Client: The target is a DUF4303 domain-containing protein from Paenibacillus: MKPTQEIEALTAEIADVARTSFRTLFENGERYYYCTLFTTGEGHAPSISAWSWEALEREAARQGEESGTPGSTIAELIKWSYADSPYCCFRDENFDDVKQLFMEVLPLRNLKLTNGIVNLIRG

The starting minibinder is: MWRILVFIAEDEDGDKYLVVRVIRDDDGEVSSDEESSRLPDDMEDREEALEELAELFARVLERLQ

Predicted starting complex, target first:
Amino acid sequence: MKPTQEIEALTAEIADVARTSFRTLFENGERYYYCTLFTTGEGHAPSISAWSWEALEREAARQGEESGTPGSTIAELIKWSYADSPYCCFRDENFDDVKQLFMEVLPLRNLKLTNGIVNLIRG
Amino acid sequence: MWRILVFIAEDEDGDKYLVVRVIRDDDGEVSSDEESSRLPDDMEDREEALEELAELFARVLERLQ
């Protein structure tokens, strides 16, 4: 049996968990300028991360006080870093069941993108 | 091995972008490729934006064959 139907089911489940996790995060009322769904490069299941302007200000101030570097300098360094966000991997436990299925469906690290990345957004 | 990031980002002018970035480690050689598109100014609904994010991620996974 081809894995296409398994990939479609996996993808739908990932999307549902991600949407639920983001909705929960957005309940704090902060203004979000960055939201991502990502994998970590070890073949691990995806996680979410995000930045709000409020979280950026708080985290930059915290790191600045810790390091002695101005918070504004820190903010520019971490502004687009999914990994530095205090919201990185928010509700990652929601992905636990998906994580196992992801590893089973996409186990080969030498998989290739069909036709590269061309027209992914417009596809 | 590959890593996928699919994200929505708002720049300093308030313009929103949907971005996909794929990072591949091919026998110690790391490469990346990226595609982006500007989201319409009238896409204020967070649910619609989240649907676009999820659909883009699905398209990347479907190309992993």
């Amino acid at each position: 049996m081809k894995p296409t139907q398994e990939i479609e089911a996996l993808t739908a489940e990932i999307a549902d968990v991600a949407r639920t996790s983001f909705r929960t995060l957005f309940e704090n009322g902060e203004r979000y300028y960055y939201c991502t769904l990502f994998t970590t490069g070890e073949g691990h299941a995806p996680s979410i991360s995000a930045w709000s302007w409020e979280a950026l200000e708080r985290e930059a101030a915290r790191q600045g006080e810790e390091s002695g570097t101005p918070g504004s300098t820190i903010a520019e360094l971490i502004k687009w870093s999914y990994a530095d966000s205090p919201y990185c991997c928010f509700r990652d436990e929601n992905f636990d069941d998906v994580k196992q299925l992801f590893m089973e469906v996409l186990p080969l690290r030498n998989l290739k993108l069909t036709n590269g990345i061309v027209n992914l957004i417009r596809g | 091995m590959w890593r996928i990031l699919v994200f929505i980002a708002e720049d300093e002018d308030g313009d929103k972008y949907l971005v996909v970035r794929v990072i591949r480690d091919d026998d110690g050689e790391v490469s990346s490729d990226e595609e982006s598109s500007r989201l319409p100014d009238d896409m204020e609904d967070r649910e619609e934006a989240l649907e676009e994010l999820a659909e883009l991620f699905a398209r990347v996974l479907e190309r992993l064959q």

Consultant: All structures and outcomes here come from computational prediction, not measurement.

Client: The first step is L53A/L61M, in the binder's helix. Leu53 rests against the target's Phe22, and Leu61 against its Thr11, Phe102 and Leu106. Is the variant predicted to bind more strongly or more weakly?

Consultant: Much more weakly, so the starting design remains the parent. Ala53 only grazes the target's Leu37, and Met61 keeps just Phe102. Both swaps thin the packing, and either could be responsible.

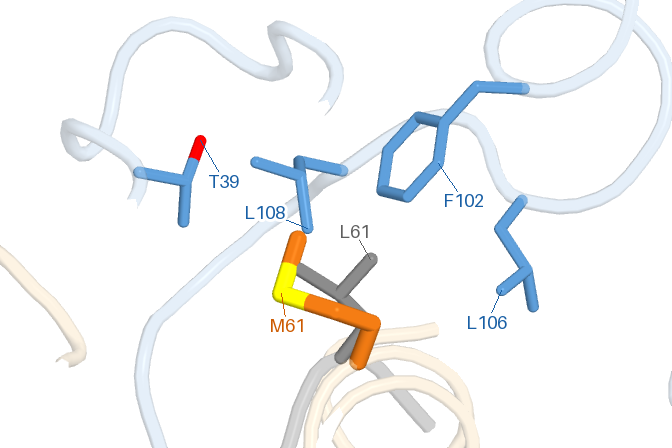
L61M near the target's Thr39, Phe102, Leu106 and Leu108, with the old side chain gray, the new one orange and target residues blue. The close-ups each come from a single predicted structure, whose polar contacts are dashed; the description keeps to bonds found in a majority of the models.

Client: Next is F7L/F57H. Phe7, on the binder's first strand, lies against the target's Tyr34 and Thr36; helical Phe57 meets its Ile14, Leu37, Thr39 and Pro46. Does this strengthen predicted binding?

Consultant: No, it stays about the same, and the parent is kept. Leu7 retains its partners, while His57 hydrogen-bonds to the target's Thr39 and preserves the other contacts. A flat ring may be what that pocket needs.

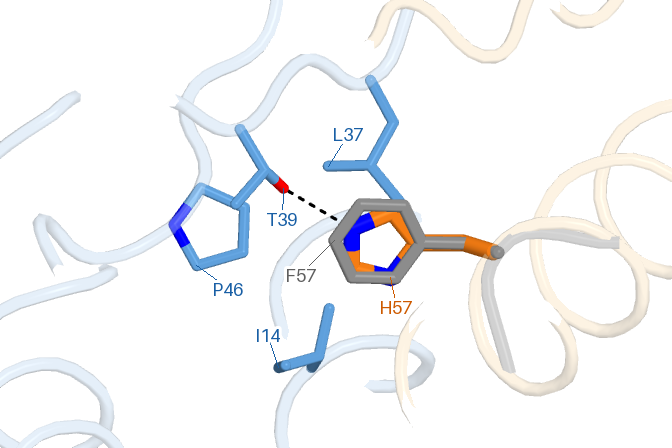
F57H among the target's Ile14, Leu37, Thr39 and Pro46.

Client: E35A/S37L changes the binder's third strand. Glu35 lies along the target's Ile117, Asn119 and Ile121 and hydrogen-bonds to the backbone of its Asn119 and Leu120; Ser37 touches its Ile121. How would you characterise the predicted outcome?

Consultant: Impaired binding. Ala35 still touches that target loop but loses the hydrogen bonds, and Leu37 finds no new partner. The loop probably benefits from a polar anchor.

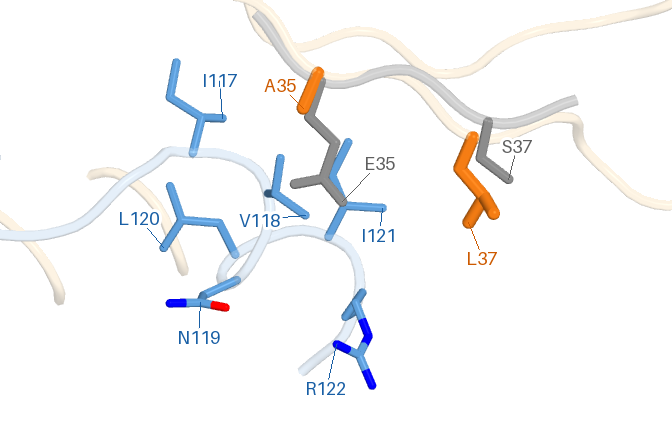
E35A/S37L beside the target's loop from Ile117 to Arg122.

Client: In L5V/A58R, the binder's Leu5 starts against the target's Phe38 and Tyr82, and Ala58 against its Thr11. Stronger or weaker in the prediction?

Consultant: Neither; it binds about equivalently, and the parent stands. Val5 and Arg58 keep the same partners, suggesting some freedom of size at both sites.

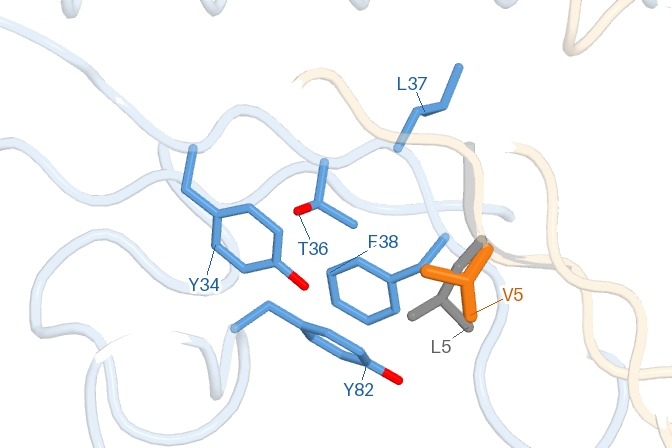
L5V near the target's Phe38 and Tyr82.

Client: With R24N/V60K, binder Arg24 hydrogen-bonds to the backbone of the target's Leu111, and Val60 sits against its Leu120. Is binding expected to strengthen?

Consultant: No, it is predicted to get far weaker, with no reliable arrangement of the complex. Asparagine may be too short for that bond, and lysine would put charge against a hydrophobic residue, but both ideas are conjecture.

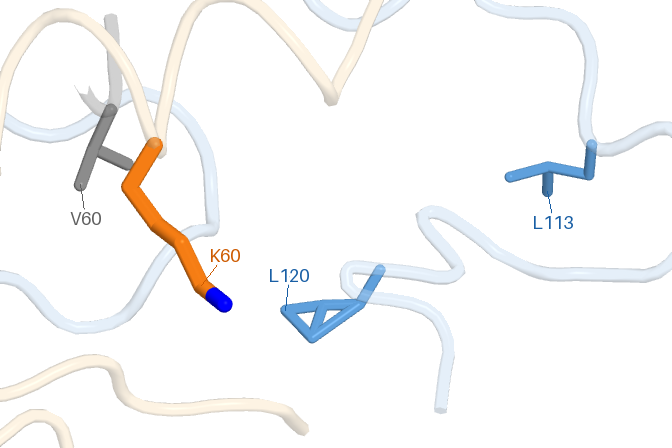
V60K with the target's Leu113 and Leu120.

Client: Then I8L/A58V. The binder's Ile8 pairs backbone to backbone with the target's Cys35, and Ala58 touches its Thr11. What is the predicted outcome?

Consultant: Improved binding, and this becomes the parent. Both contacts persist, and the binder's Trp2 now lies along the target's Thr39, Thr40 and Gly41. Valine may fit against the target's helix more snugly, but the contacts don't establish which swap helps.

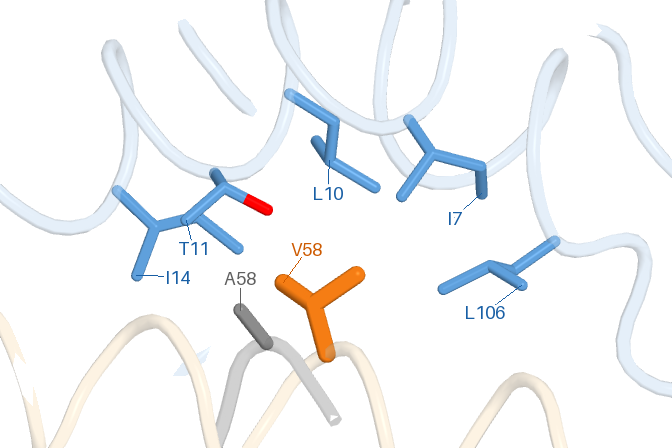
A58V facing the target's Ile7, Leu10, Thr11, Ile14 and Leu106.

Client: On that parent comes M1R/R59Y. Binder Met1 touches the target's Glu42, and Arg59 hydrogen-bonds to the backbone of its Leu120 and Ile121. A stronger predicted binder, or a weaker one?

Consultant: A weaker one. Arg1 hardly reaches the target's Glu42, despite the opposite charge. Tyr59 leans on its Leu120 without the hydrogen bonds, which arginine's flexible reach probably makes easier.

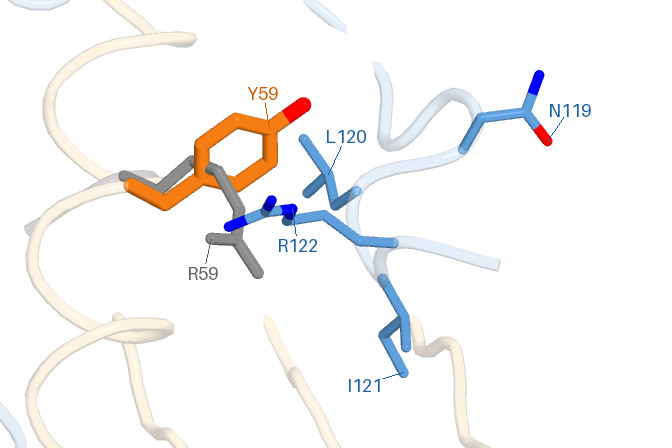
R59Y beside the target's Asn119, Leu120, Ile121 and Arg122.

Client: F57L/R59Y repeats that tyrosine swap and replaces binder Phe57, which now contacts the target's Ile14, Leu37, Phe38, Thr39 and Pro46. Does modelled binding strengthen?

Consultant: No, it weakens. Leu57 retains only the target's Leu37 and Pro46, and Tyr59 scarcely meets its Leu120. Leucine seems to fill the pocket less fully than a ring, though the missing arginine bonds could also explain the decline.

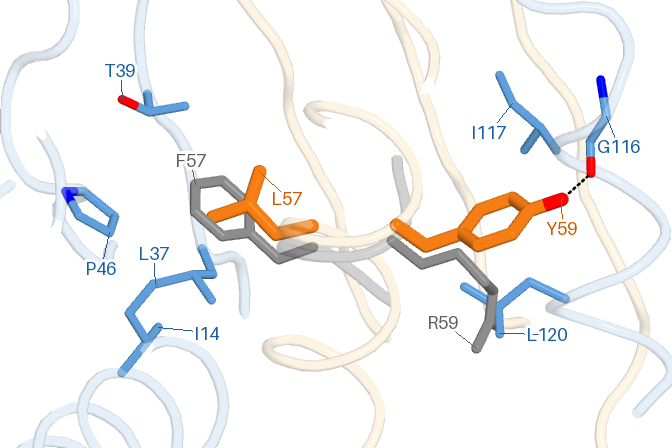
F57L/R59Y with the target's Ile14, Leu37, Thr39, Pro46 and Leu120.

Client: Consider V6N/E35M. Binder Val6 makes backbone hydrogen bonds with the target's Thr36 and Leu37, while Glu35 bonds to the backbone of its Leu120 and Ile121. Characterise the predicted binding.

Consultant: Severely impaired. Asn6 keeps the strand pairing, but Met35 merely touches the target's Val118 and Ile121. Like alanine, methionine cannot replace the carboxylate's hydrogen bonds. Asparagine, a poor strand former, may add to the cost.

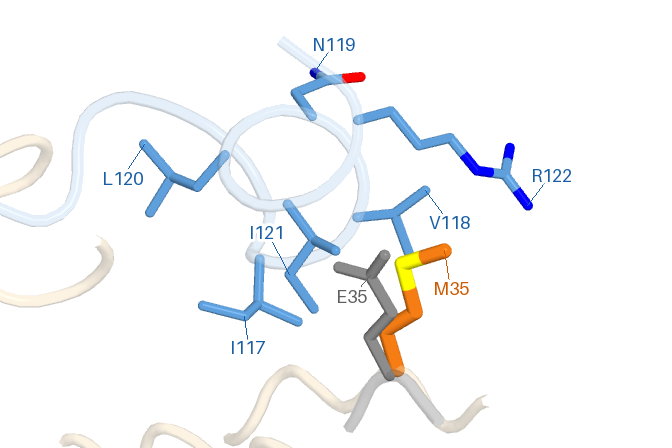
E35M along the target's loop from Ile117 to Arg122.

Client: For A9M/D33E, binder Ala9 sits against the target's Trp80, and Asp33 against its Ile117. Is the variant expected to be stronger or weaker?

Consultant: Weaker. Met9 still meets the tryptophan, and Glu33 adds contact with the target's Gly116 and a hydrogen bond to its Ile117 backbone. Those contacts don't explain the decline, though elsewhere the binder's Glu47 loses its salt bridge to the target's Arg19.

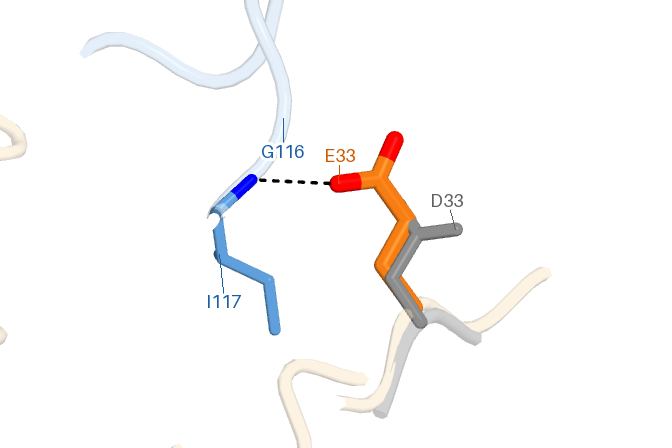
D33E beside the target's Gly116 and Ile117.

Client: V6A/L53Q revisits binder Val6, bonded through its backbone to the target's Thr36 and Leu37, and Leu53, now resting on that same Leu37. Does it strengthen predicted binding?

Consultant: Yes, and it becomes the parent. Ala6 preserves the pairing. Gln53 keeps the leucine contact and adds a hydrogen bond to the backbone of the target's Cys35. Glutamine can both pack and bond here, a reach alanine lacks, but the gain belongs to the swaps together.

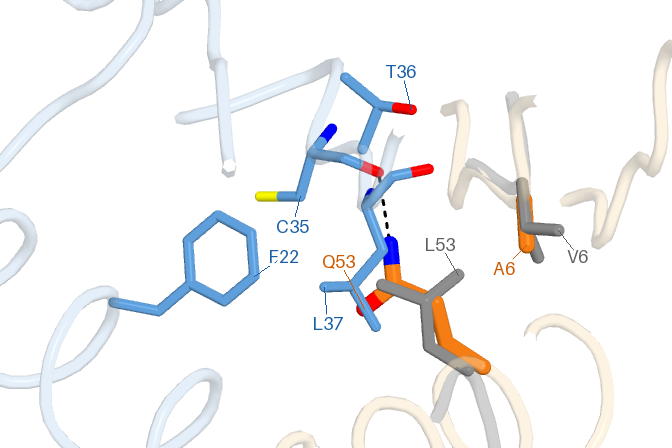
V6A/L53Q with the target's Phe22, Cys35, Thr36 and Leu37.

Client: From there, L5V/L61V. Binder Leu5 touches the target's Phe38 and Tyr82, and Leu61 its Phe102 and Leu106. How does the prediction come out?

Consultant: Greatly impaired binding, although both valines keep those partners. Since L5V appears in a neutral pair on an earlier parent, suspicion falls on L61V. With methionine also in a weaker variant, leucine's shape may matter here.

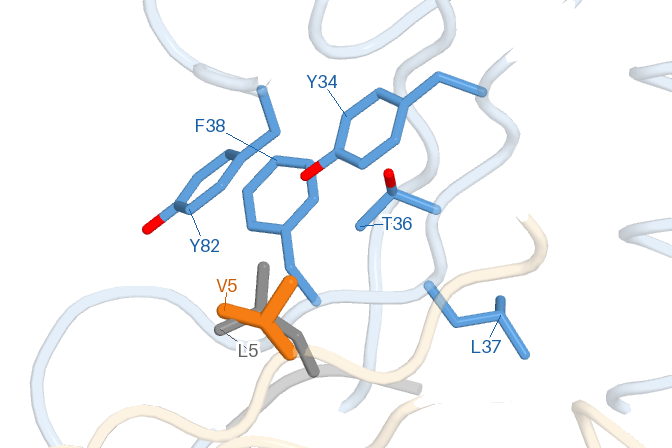
L5V against the target's Phe38 and Tyr82.

Client: In L18F/R63L, Leu18 on the binder's second strand just brushes the target's Ile121. Helical Arg63 lies against its Leu120 and hydrogen-bonds to its Val118 backbone. Stronger or weaker, as modelled?

Consultant: Far weaker, and the binder's placement is uncertain. Leucine cannot supply arginine's hydrogen bond, and phenylalanine might crowd its surroundings, but there are no dependable contacts to check.

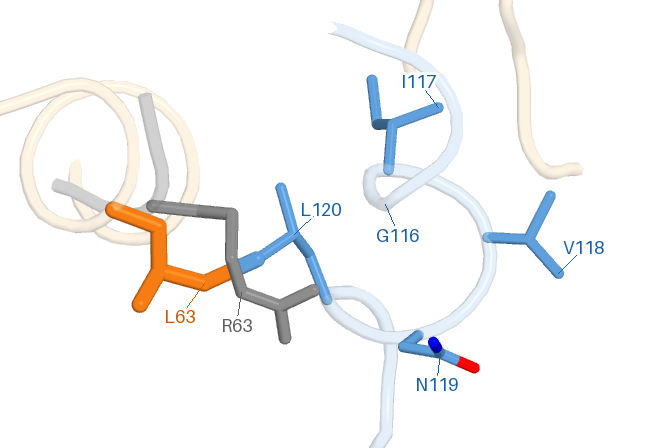
R63L near the target's loop from Gly116 to Leu120.

Client: A9V/R63E changes that same arginine, along with binder Ala9 beside the target's Trp80. Is binding predicted to strengthen?

Consultant: No, it gets much weaker. Val9 adds contact with the target's Tyr34. Glu63 still touches its Leu120 but loses the bond to Val118, plausibly because a carboxylate cannot donate to a backbone carbonyl. Extra bulk at position 9 could contribute too.

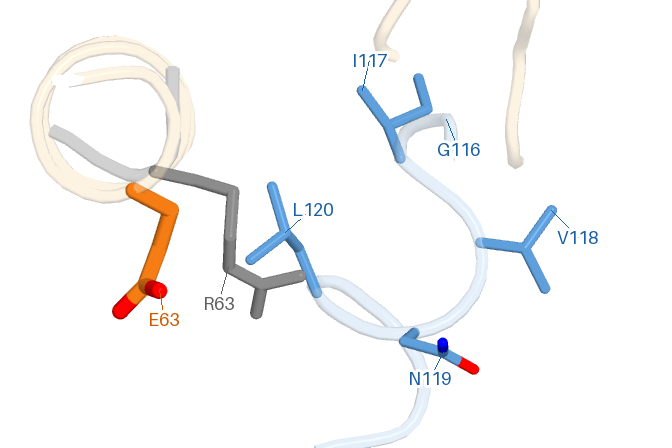
R63E beside the target's Val118, Asn119 and Leu120.

Client: Now E10Y/L64F. Binder Glu10 touches and pairs with the target's Tyr33. Leu64 contacts its Leu111 and Leu113 and pairs with its Lys112 backbone. What outcome is computed?

Consultant: Heavily impaired binding. Tyr10 keeps the same contacts. Phe64 spreads onto the target's Leu108 but loses its own backbone pairing, and the binder's Trp2 leaves the target's Leu111 and Lys112. The larger ring may disturb how that loop settles.

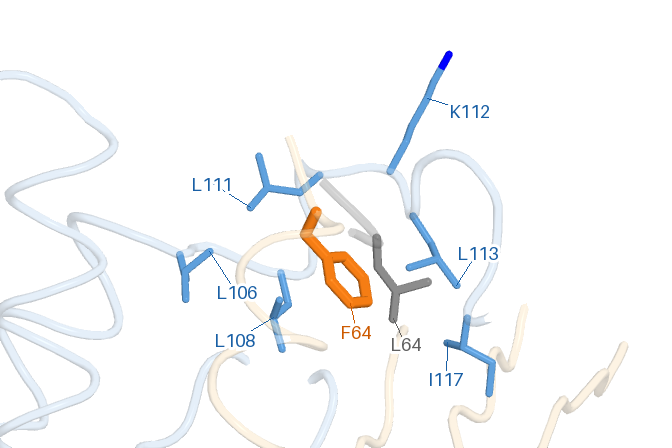
L64F among the target's Leu108, Leu111, Lys112 and Leu113.

Client: In M43D/L50R, the binder's loop residue Met43 has no consistent target partner, while helical Leu50 lies against the target's Arg19 and Phe22. Is the predicted binder stronger or weaker?

Consultant: Much weaker. Asp43 likewise makes no lasting contact, and Arg50 keeps leucine's neighbours. A positive charge beside the target's arginine and a hydrophobic ring is probably unfavorable, though an effect of M43D on the binder's fold remains possible.

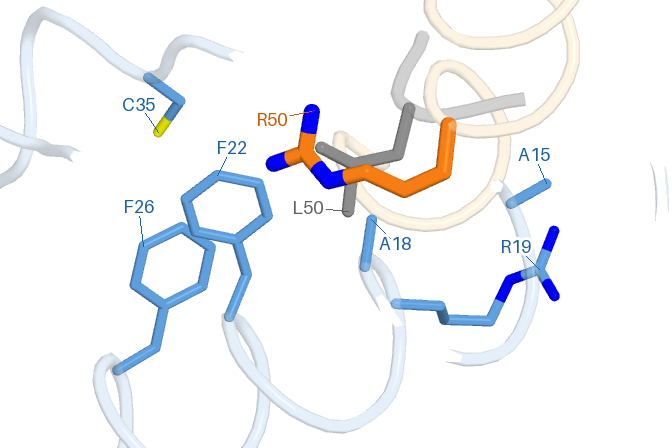
L50R near the target's Arg19, Phe22 and Phe26.

Client: E47L/F57L replaces binder Glu47, salt-bridged to the target's Arg19 and Arg23, and Phe57, in the pocket around its Ile14, Leu37 and Pro46. Does computed binding strengthen?

Consultant: No, it falls sharply, and no trustworthy complex emerges. Presumably losing both the charge pairing and the ring removes too much support from the helix.

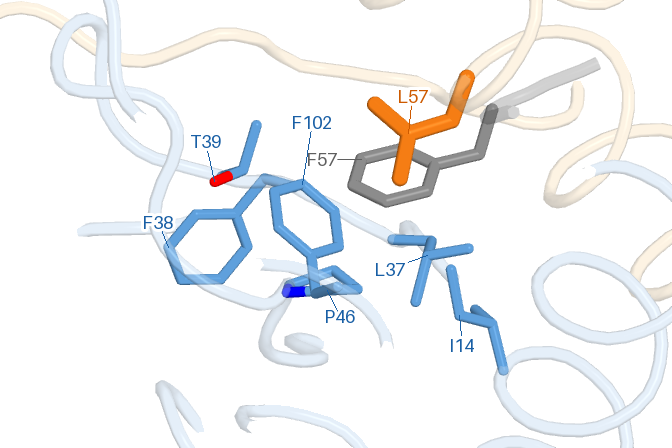
F57L with the target's Ile14, Leu37, Phe38, Thr39, Pro46 and Phe102.

Client: I4T/A6G alters the binder's first strand. Ile4 touches and pairs with the target's Thr39; Ala6 bonds through its backbone to the target's Thr36 and Leu37. Characterise the prediction.

Consultant: Strongly impaired binding, with the docking left in doubt. Glycine's flexibility may loosen the paired strand, and threonine offers less hydrophobic surface than isoleucine.

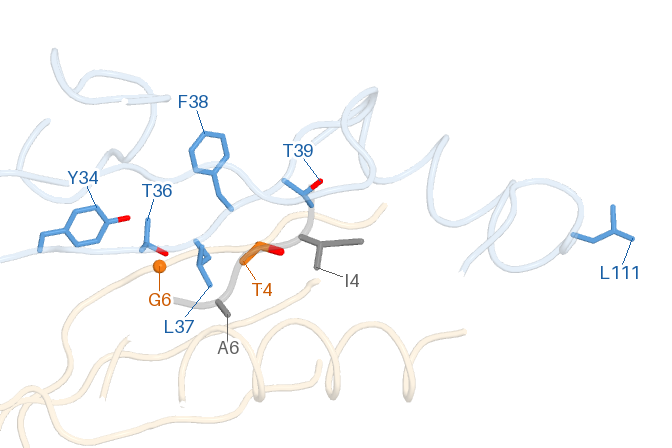
I4T/A6G along the target's Thr36, Leu37, Phe38 and Thr39.

Client: L56H/F57L changes binder Leu56, against the target's Leu120 and Ile121, together with Phe57 in its pocket. Stronger or weaker in the model?

Consultant: Far weaker, again without a dependable binding geometry. Histidine may be too polar for those hydrophobic partners, and every variant carrying F57L is predicted weaker, although that swap never appears alone.

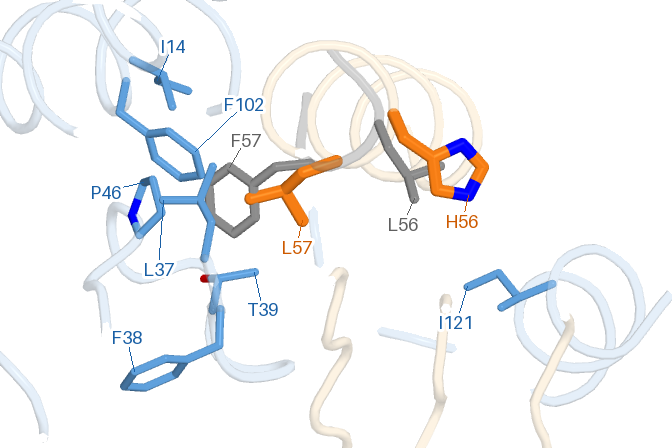
L56H/F57L near the target's Ile14, Leu37, Pro46 and Ile121.

Client: Which design is best overall?

Consultant: The one carrying V6A/I8L/L53Q/A58V, predicted to bind far better than the start, with a confidently modelled interface: MWRILAFLAEDEDGDKYLVVRVIRDDDGEVSSDEESSRLPDDMEDREEALEEQAELFVRVLERLQ

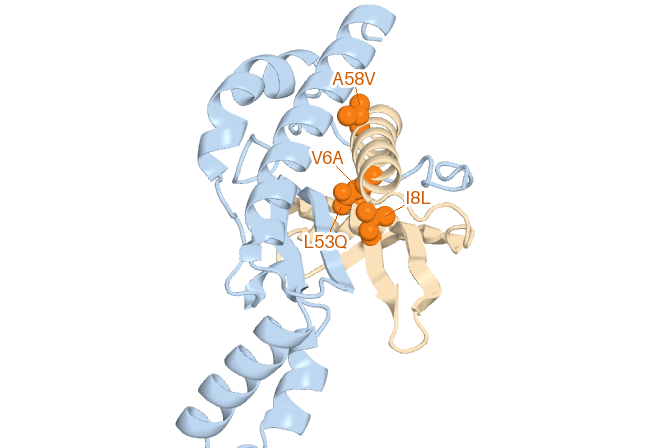
The final complex, with the target pale blue, the binder pale orange and side chains differing from the start as orange spheres.

Client: What does this target want from a binder?

Consultant: The predictions favor a strand whose positions 4, 6, 8 and 10 pair with the target's Thr39, Leu37, Cys35 and Tyr33. Alanine suits binder position 6, while glycine and asparagine appear in much weaker variants. Positions 5 and 7 take hydrophobic side chains against the target's aromatic residues, and position 9 seems best kept small beside its Trp80.

On the binder's helix, they favor a ring at 57, leucines at 50 and 61, valine at 58, Gln53 reaching the target's Cys35 backbone, and Glu47 opposite its Arg19 and Arg23.

The target's loop from Leu111 to Ile121 appears to want both hydrophobic packing, from the binder's Leu56, Val60 and Leu64, and backbone hydrogen bonds, from its Glu35, Arg59 and Arg63. With the caution that every swap comes paired with another, the predictions argue against removing those polar anchors, putting positive charge at binder positions 50 or 60, shrinking 57 to leucine or enlarging 64.